# Tuning a helical minibinder against a HlyU family regulator

The surface this binder covers runs from a set of strands, through their adjoining loops, to a neighbouring helical region, and it mixes charged, polar and hydrophobic side chains. It belongs to a HlyU family transcriptional regulator from an unclassified Neptuniibacter.

Target sequence: MSLIKKISEFFTANKTEPESTSSFIEVEYNGYIIKPMPISEDAGYRVNGLIEKGEQSHRFIRADVLMEETQCADEMVRKAKCMIDQQGDTIFR

Starting minibinder, 65 residues: DKIILKKIVKILYYILDKIEDAYYDTKDALEEAGDKELIKILKYIIKILDYIHYNIDYIIDKLLA

Predicted structure:
């Protein structure tokens, strides 16, 4: 079995491990849907996600990197609620 | 007094939104970059954006506390 074939099988196996979308509980807040999507980085998880209302959406990313994925998702939700409280629908451009 | 604070917070969130846009655009450019010097510049821009982003977010948290 050549090395190239082993590498190909490895990539194929990774492709079959799907759930590529958010695995975190979506949070409804004041008519908005908050979808945490922590980004895995070498130092931990970057605060990231999506805020939706109807067909409008806002990409939410921050510079914060937290060690635990669930903690990161919770922090995204906290910051998203703060922004919604202050900005309302103006978050959608 | 409270009216001024609300205006400042709105301005800071507006700036954060623009920094987020620039961050994503720079990341997209980095994925497409082939030139070594361009890659170095784009990575440096990302570091600057992260620094500004973190500090503005910190100021907002303090103002809303």
């Amino acid at each position: 079995m050549s090395l190239i074939k082993k590498i190909s099988e490895f990539f194929t196996a990774n492709k079959t491990e799907p759930e590529s979308t958010s695995s975190f509980i979506e949070v409804e807040y004041n008519g908005y849907i908050i979808k945490p999507m922590p980004i895995s980085e070498d130092a931990g998880y970057r605060v990231n996600g999506l805020i939706e209302k109807g067909e409008q959406s806002h990409r939410f990313i921050r510079a914060d990197v937290l060690m635990e994925e669930t903690q990161c998702a919770d922090e995204m939700v906290r910051k998203a609620k703060c922004m919604i409280d202050q900005q309302g629908d103006t978050i959608f451009r | 007094d409270k009216i001024i604070l609300k205006k400042i917070v709105k301005i800071l969130y507006y700036i954060l939104d623009k920094i987020e846009d620039a961050y994503y655009d720079t990341k997209d450019a980095l994925e497409e970059a082939g030139d070594k010097e361009l890659i170095k510049i784009l990575k440096y821009i990302i570091k600057i954006l992260d620094y500004i982003h973190y500090n503005i977010d910190y100021i907002i948290d303090k103002l809303l506390a």

All structures and binding effects here are model predictions, and experiments could tell a different story. Each candidate makes one replacement in the parent sequence, meaning the best binder up to that point. The first parent is the starting design, which the model cannot place on the target with confidence.

## D17E

D17E is predicted to leave binding about as it is. The replacement lengthens an acidic side chain on the binder's first helix by one methylene. Neither version docks reliably, so there are no contacts to compare, and the parent stays.

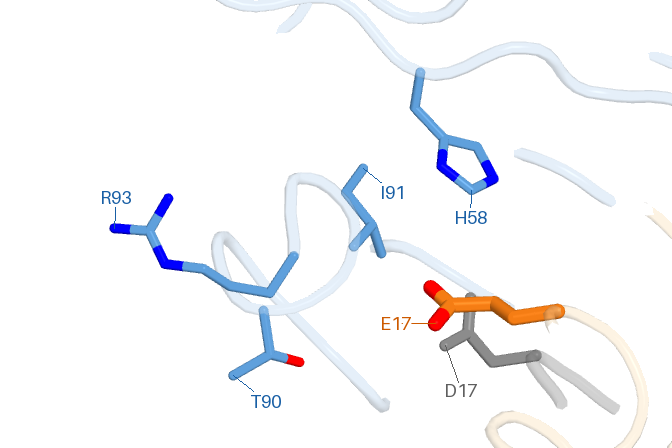
D17E near target H58, T90, I91 and R93, with the old side chain in gray, the new in orange and target residues in blue. Only one of the repeated predictions is pictured each time, with dashes for its possible hydrogen bonds; the text goes by what most predictions agree on, which may be fewer bonds.

## L16F

In terms of computed binding, L16F is neither a gain nor a loss. An aromatic ring adds hydrophobic bulk to the first helix, but the binder's placement remains uncertain. Leucine is retained.

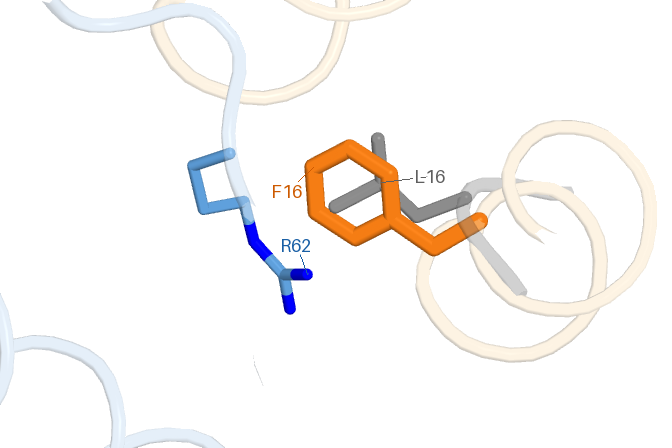
L16F near target R62, with the old binder superposed on the new pose.

## H53Y

Checked in silico, H53Y looks like a wash. This second-helix position trades an imidazole for a larger phenol ring, and neither gives a trustworthy complex. Histidine stays.

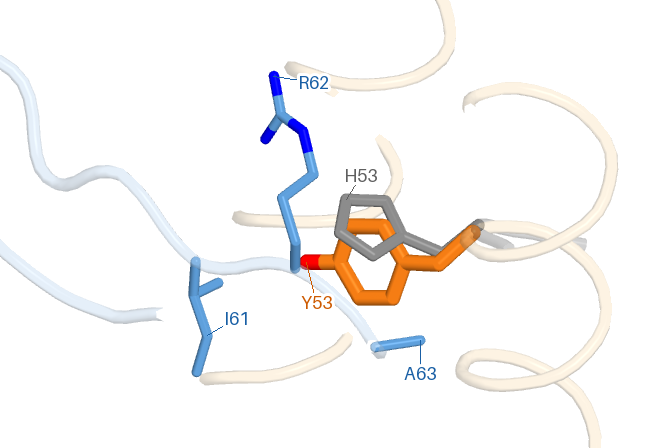
H53Y with target I61, R62 and A63.

## Y13L

Set against the parent sequence, the Y13L candidate shows inferior predicted binding. Leucine keeps this first-helix position hydrophobic but gives up the ring and hydroxyl. Either might matter, though without a dependable pose no contact explains the loss. Tyrosine is kept.

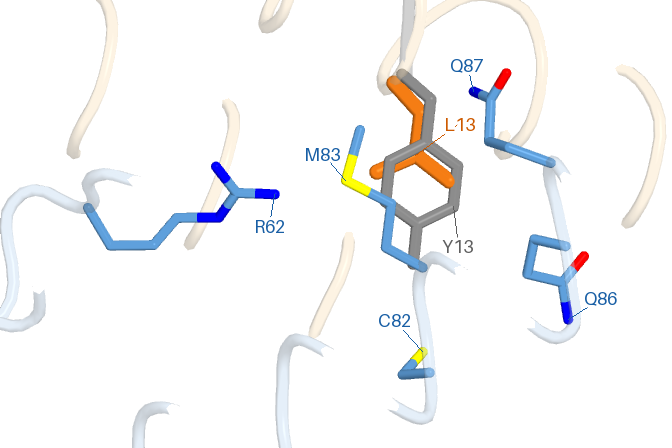
Y13L with target R62, C82, M83, Q86 and Q87.

## Y14F

Y14F versus the parent sequence is a tie in modelled binding. Removing the hydroxyl from this neighbouring tyrosine leaves the docking unresolved, and the replacement is dropped.

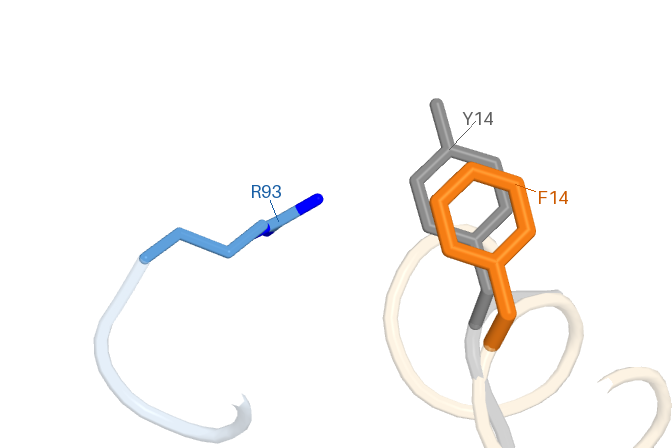
Y14F beside target R93.

## K10R

K10R leaves predicted binding essentially unchanged. Arginine preserves the positive charge on the first helix and just grazes target Q87, while the lysine parent has no reliable pose for comparison. The parent stands.

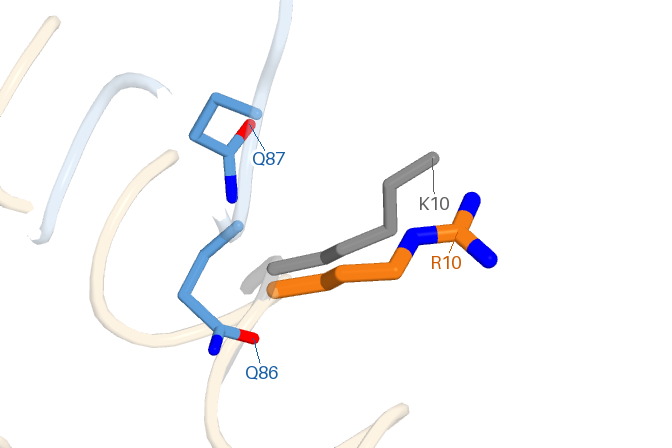
K10R with target Q86 and Q87.

## D61Y

For expected binding, D61Y is a step backward. A small acid late in the binder's second helix becomes a bulky, neutral aromatic. Neither complex is well enough defined to show why that hurts, and aspartate stays.

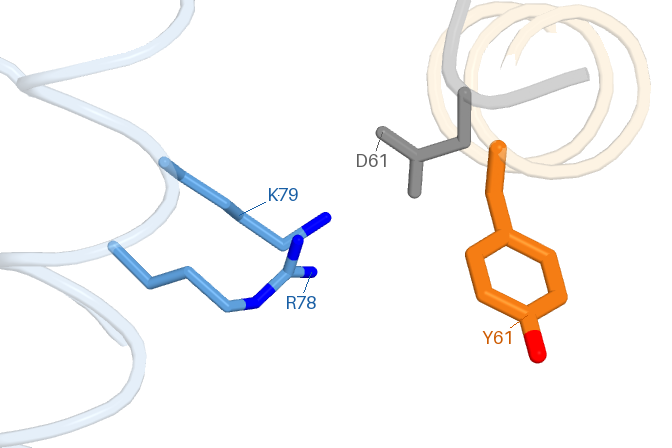
D61Y near target R78 and K79.

## D57E

In silico, D57E looks like a major upgrade in binding. Where the aspartate version has no settled position, the binder now docks, with E57 on its second helix forming salt bridges to target R62 and K79 and lying against the K79 side chain.

The charge is the same, so the likely difference is reach. One more methylene may let the carboxylate engage both a loop arginine and a helical lysine, apparently outweighing repulsion from nearby target D64. D57E enters the parent sequence.

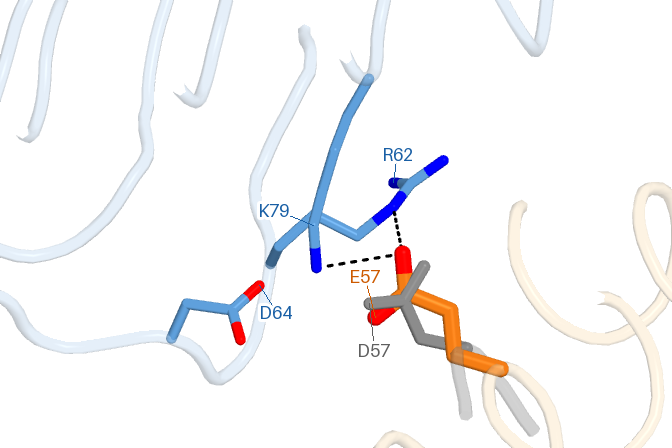
D57E among target R62, D64 and K79.

## Y13K

Compared with this new parent, the Y13K candidate is far inferior in predicted binding. Binder Y13 rests on target M83, Q86 and Q87, all in the helical region, and with lysine the model loses confidence in the placement altogether.

A broad ring can cover methionine and the glutamine side chains in a way a flexible, charged chain cannot. Since leucine also loses ground here, the site probably needs more than hydrophobicity alone. Tyrosine remains.

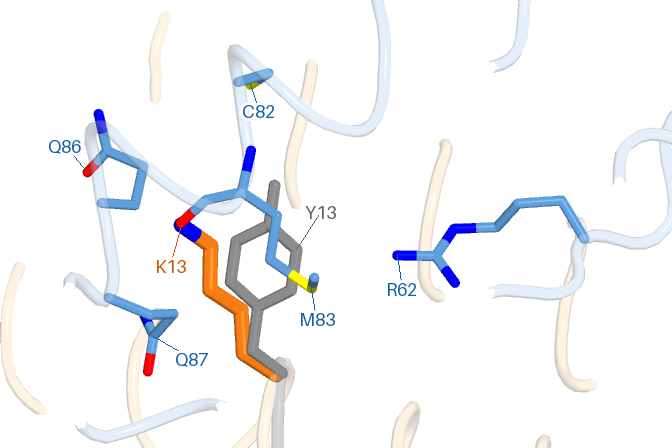
Y13K superposed on the earlier design's pose, with target R62, C82, M83, Q86 and Q87.

## E57N

Between E57N and the parent sequence, the computed binding advantage goes heavily to the parent. Glutamate pairs with target R62 and K79, whereas the shorter, neutral asparagine cannot form salt bridges and yields no credible docking. Those ion pairs seem to anchor the binder, and E57 is kept.

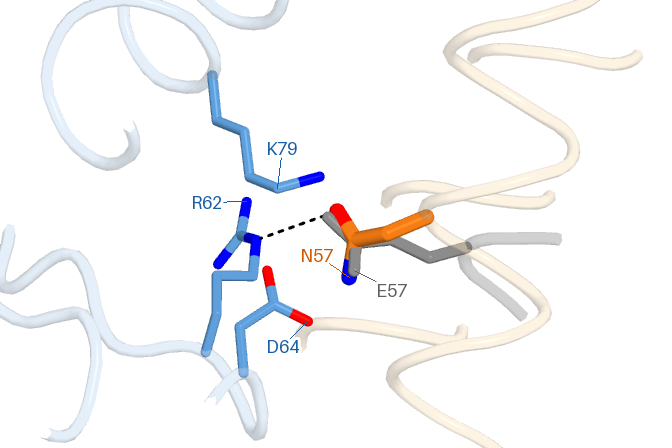
E57N with target R62, D64 and K79.

## D17E

In the parent carrying E57, D17E is predicted to strengthen binding greatly. Binder D17 only brushes target H58 and R93, but E17 lies against H58 and makes a salt bridge with R93.

Again, extra length appears to bring an acid within range of its partner. The same replacement makes no real difference in the starting design, which suggests that it pays only once the binder is held in place. D17E is carried forward with D57E.

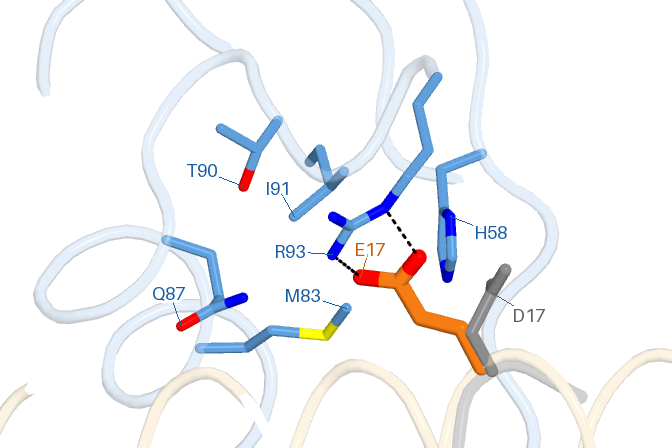
D17E with target H58, M83, Q87, T90, I91 and R93.

## H53N

In terms of modelled binding, H53N is a large improvement over the parent sequence. Binder H53 sits against target loop residues R62 and A63. Asparagine keeps both contacts and adds a hydrogen bond to the backbone of A63.

A compact amide is a natural partner for exposed main chain, and it probably finds a geometry here that the ring cannot. H53N joins the parent.

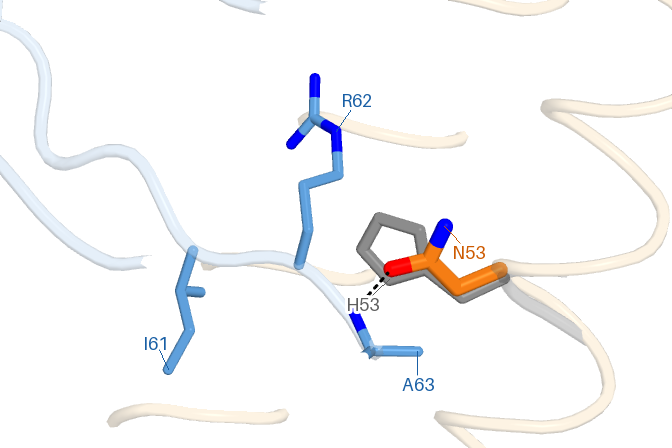
H53N against target I61, R62 and A63.

## E57N

Checked computationally with E17 and N53 in place, E57N looks like a downgrade in binding. The glutamate's salt bridges to target R62 and K79, and its packing against K79, give way to a hydrogen bond with R62.

The interface also shifts. Binder L16 meets target R62, binder N53 bonds to the backbone of target I61, and binder D61 pairs with target K79. Meanwhile binder E20 stops packing against target H58, and binder K27 loses both its salt bridge with target E41 and its unfavorable proximity to target R46. The improved surroundings may be why the penalty is smaller this time, but E57 stays.

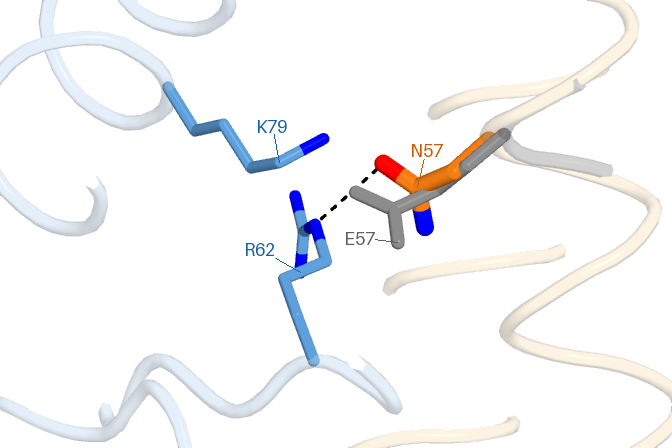
E57N with target R62 and K79, the old binder superposed on the new pose.

## K10R

Set against the current parent, the K10R candidate is indistinguishable in predicted binding. Binder K10 hydrogen-bonds to the backbone of target Q86, while arginine leans on target Q87 instead. The exchange seems roughly even, and lysine is retained.

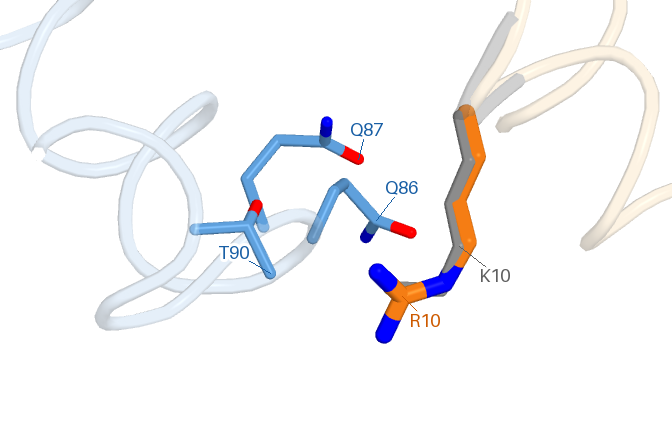
K10R beside target Q86, Q87 and T90.

## Y54H

Y54H versus the parent sequence comes out level in computed binding. On the binder's second helix, Y54 touches target A63 and hydrogen-bonds to its backbone. The smaller histidine keeps the packing but loses the bond, which therefore looks dispensable in this setting. The parent is unchanged.

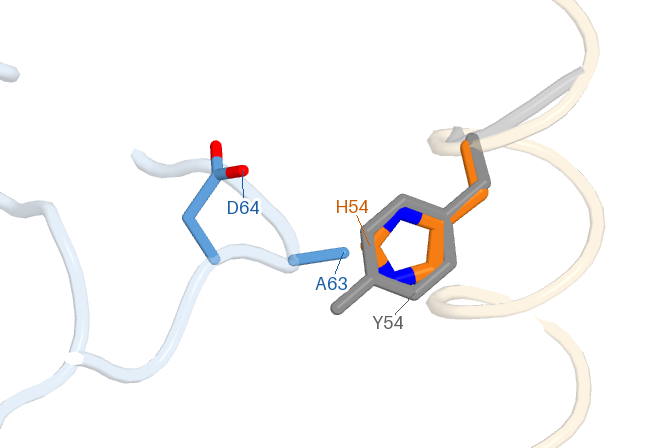
Y54H with target A63 and D64.

## D50G

The predicted effect of D50G is to weaken binding. Binder D50, on the second helix, forms a salt bridge with target R46 and rests against target A63. Glycine loses the bridge and hardly reaches A63.

Elsewhere, binder L16 and E17 gain packing against target R62 and I91 respectively, and binder N53 bonds to the backbone of target I61. Binder E20 loses its packing against target H58, and binder K27 parts from target E41 and R46. The missing ion pairs are a plausible cause, though glycine's poor helix propensity could contribute. Aspartate is kept.

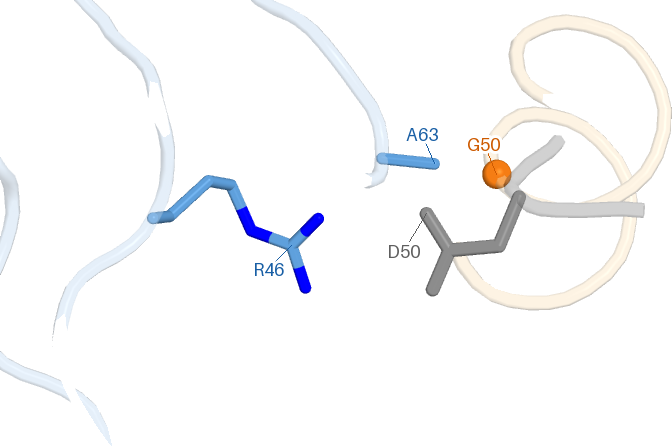
D50G with target R46 and A63.

## E20D

For expected binding, E20D is a large step backward. On the binder's first helix, E20 hydrogen-bonds to target H58 and the backbone of target I61, lies against both residues, and forms a salt bridge with target R62. Aspartate preserves those polar interactions, but exchanges packing against H58 for target F60.

Other losses appear farther away: binder K27 leaves target I61, and binder Y54 loses both its packing and its hydrogen bond to target A63. Perhaps the shorter acid keeps its partners only by pulling the binder out of its preferred position. Glutamate stays.

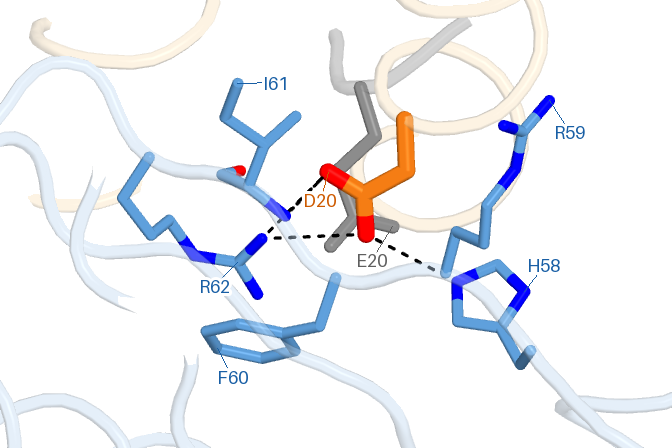
E20D alongside target H58, R59, F60, I61 and R62.

## N53Y

In silico, N53Y looks like a severe downgrade in binding. Binder N53 fits against target R62 and A63 and bonds to the A63 backbone, whereas the tyrosine candidate cannot be placed reliably.

The ring is probably too bulky to sit so close to the loop. Tyrosine's earlier tie with histidine is consistent with this, since that parent has no defined interface to disrupt. Asparagine is retained.

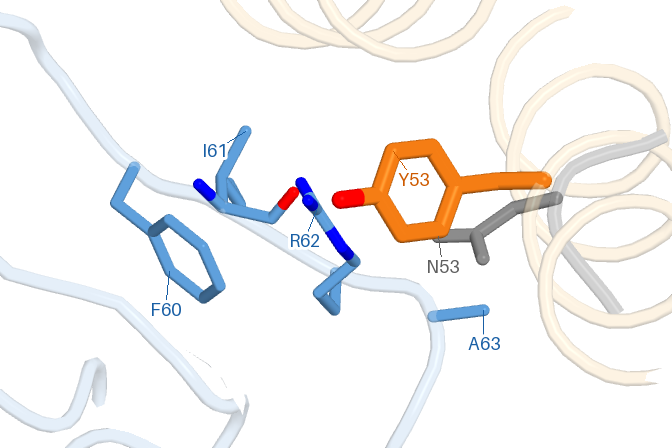
N53Y superposed on the earlier design's pose, with target F60, I61, R62 and A63.

## D17E+H53N+D57E

The best design overall is D17E+H53N+D57E. It is predicted to bind far better than the starting sequence, and its interface is modelled with confidence.

Final sequence: DKIILKKIVKILYYILEKIEDAYYDTKDALEEAGDKELIKILKYIIKILDYINYNIEYIIDKLLA

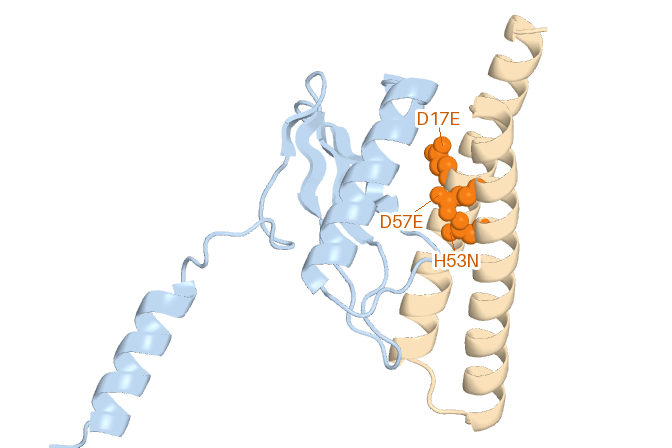
The whole final complex, with the target in pale blue, the binder in pale orange and the D17E+H53N+D57E side chains as orange spheres.

## What this target wants from a binder

The predictions favor acids long enough to reach the target's basic residues. That means glutamate at binder position 57 for target R62 and K79, at 17 for target R93 and H58, and at 20 for target H58, R62 and the I61 backbone. At binder position 50, aspartate already reaches target R46.

They also favor a compact amide at binder position 53, bonded to the backbone of target A63, and tyrosine at position 13, covering target M83, Q86 and Q87. Binder positions 10 and 54 tolerate arginine and histidine respectively. In the final model, binder Y23 and Y24 cover target I61, and binder V9 and L64 meet target Q86, but no candidate tests their importance.

For predicted binding, the changes to avoid are shortening the glutamates at binder positions 17, 20 and 57, putting asparagine at 57 or glycine at 50, replacing the ring at 13 with leucine or lysine, and placing a bulky aromatic at 53.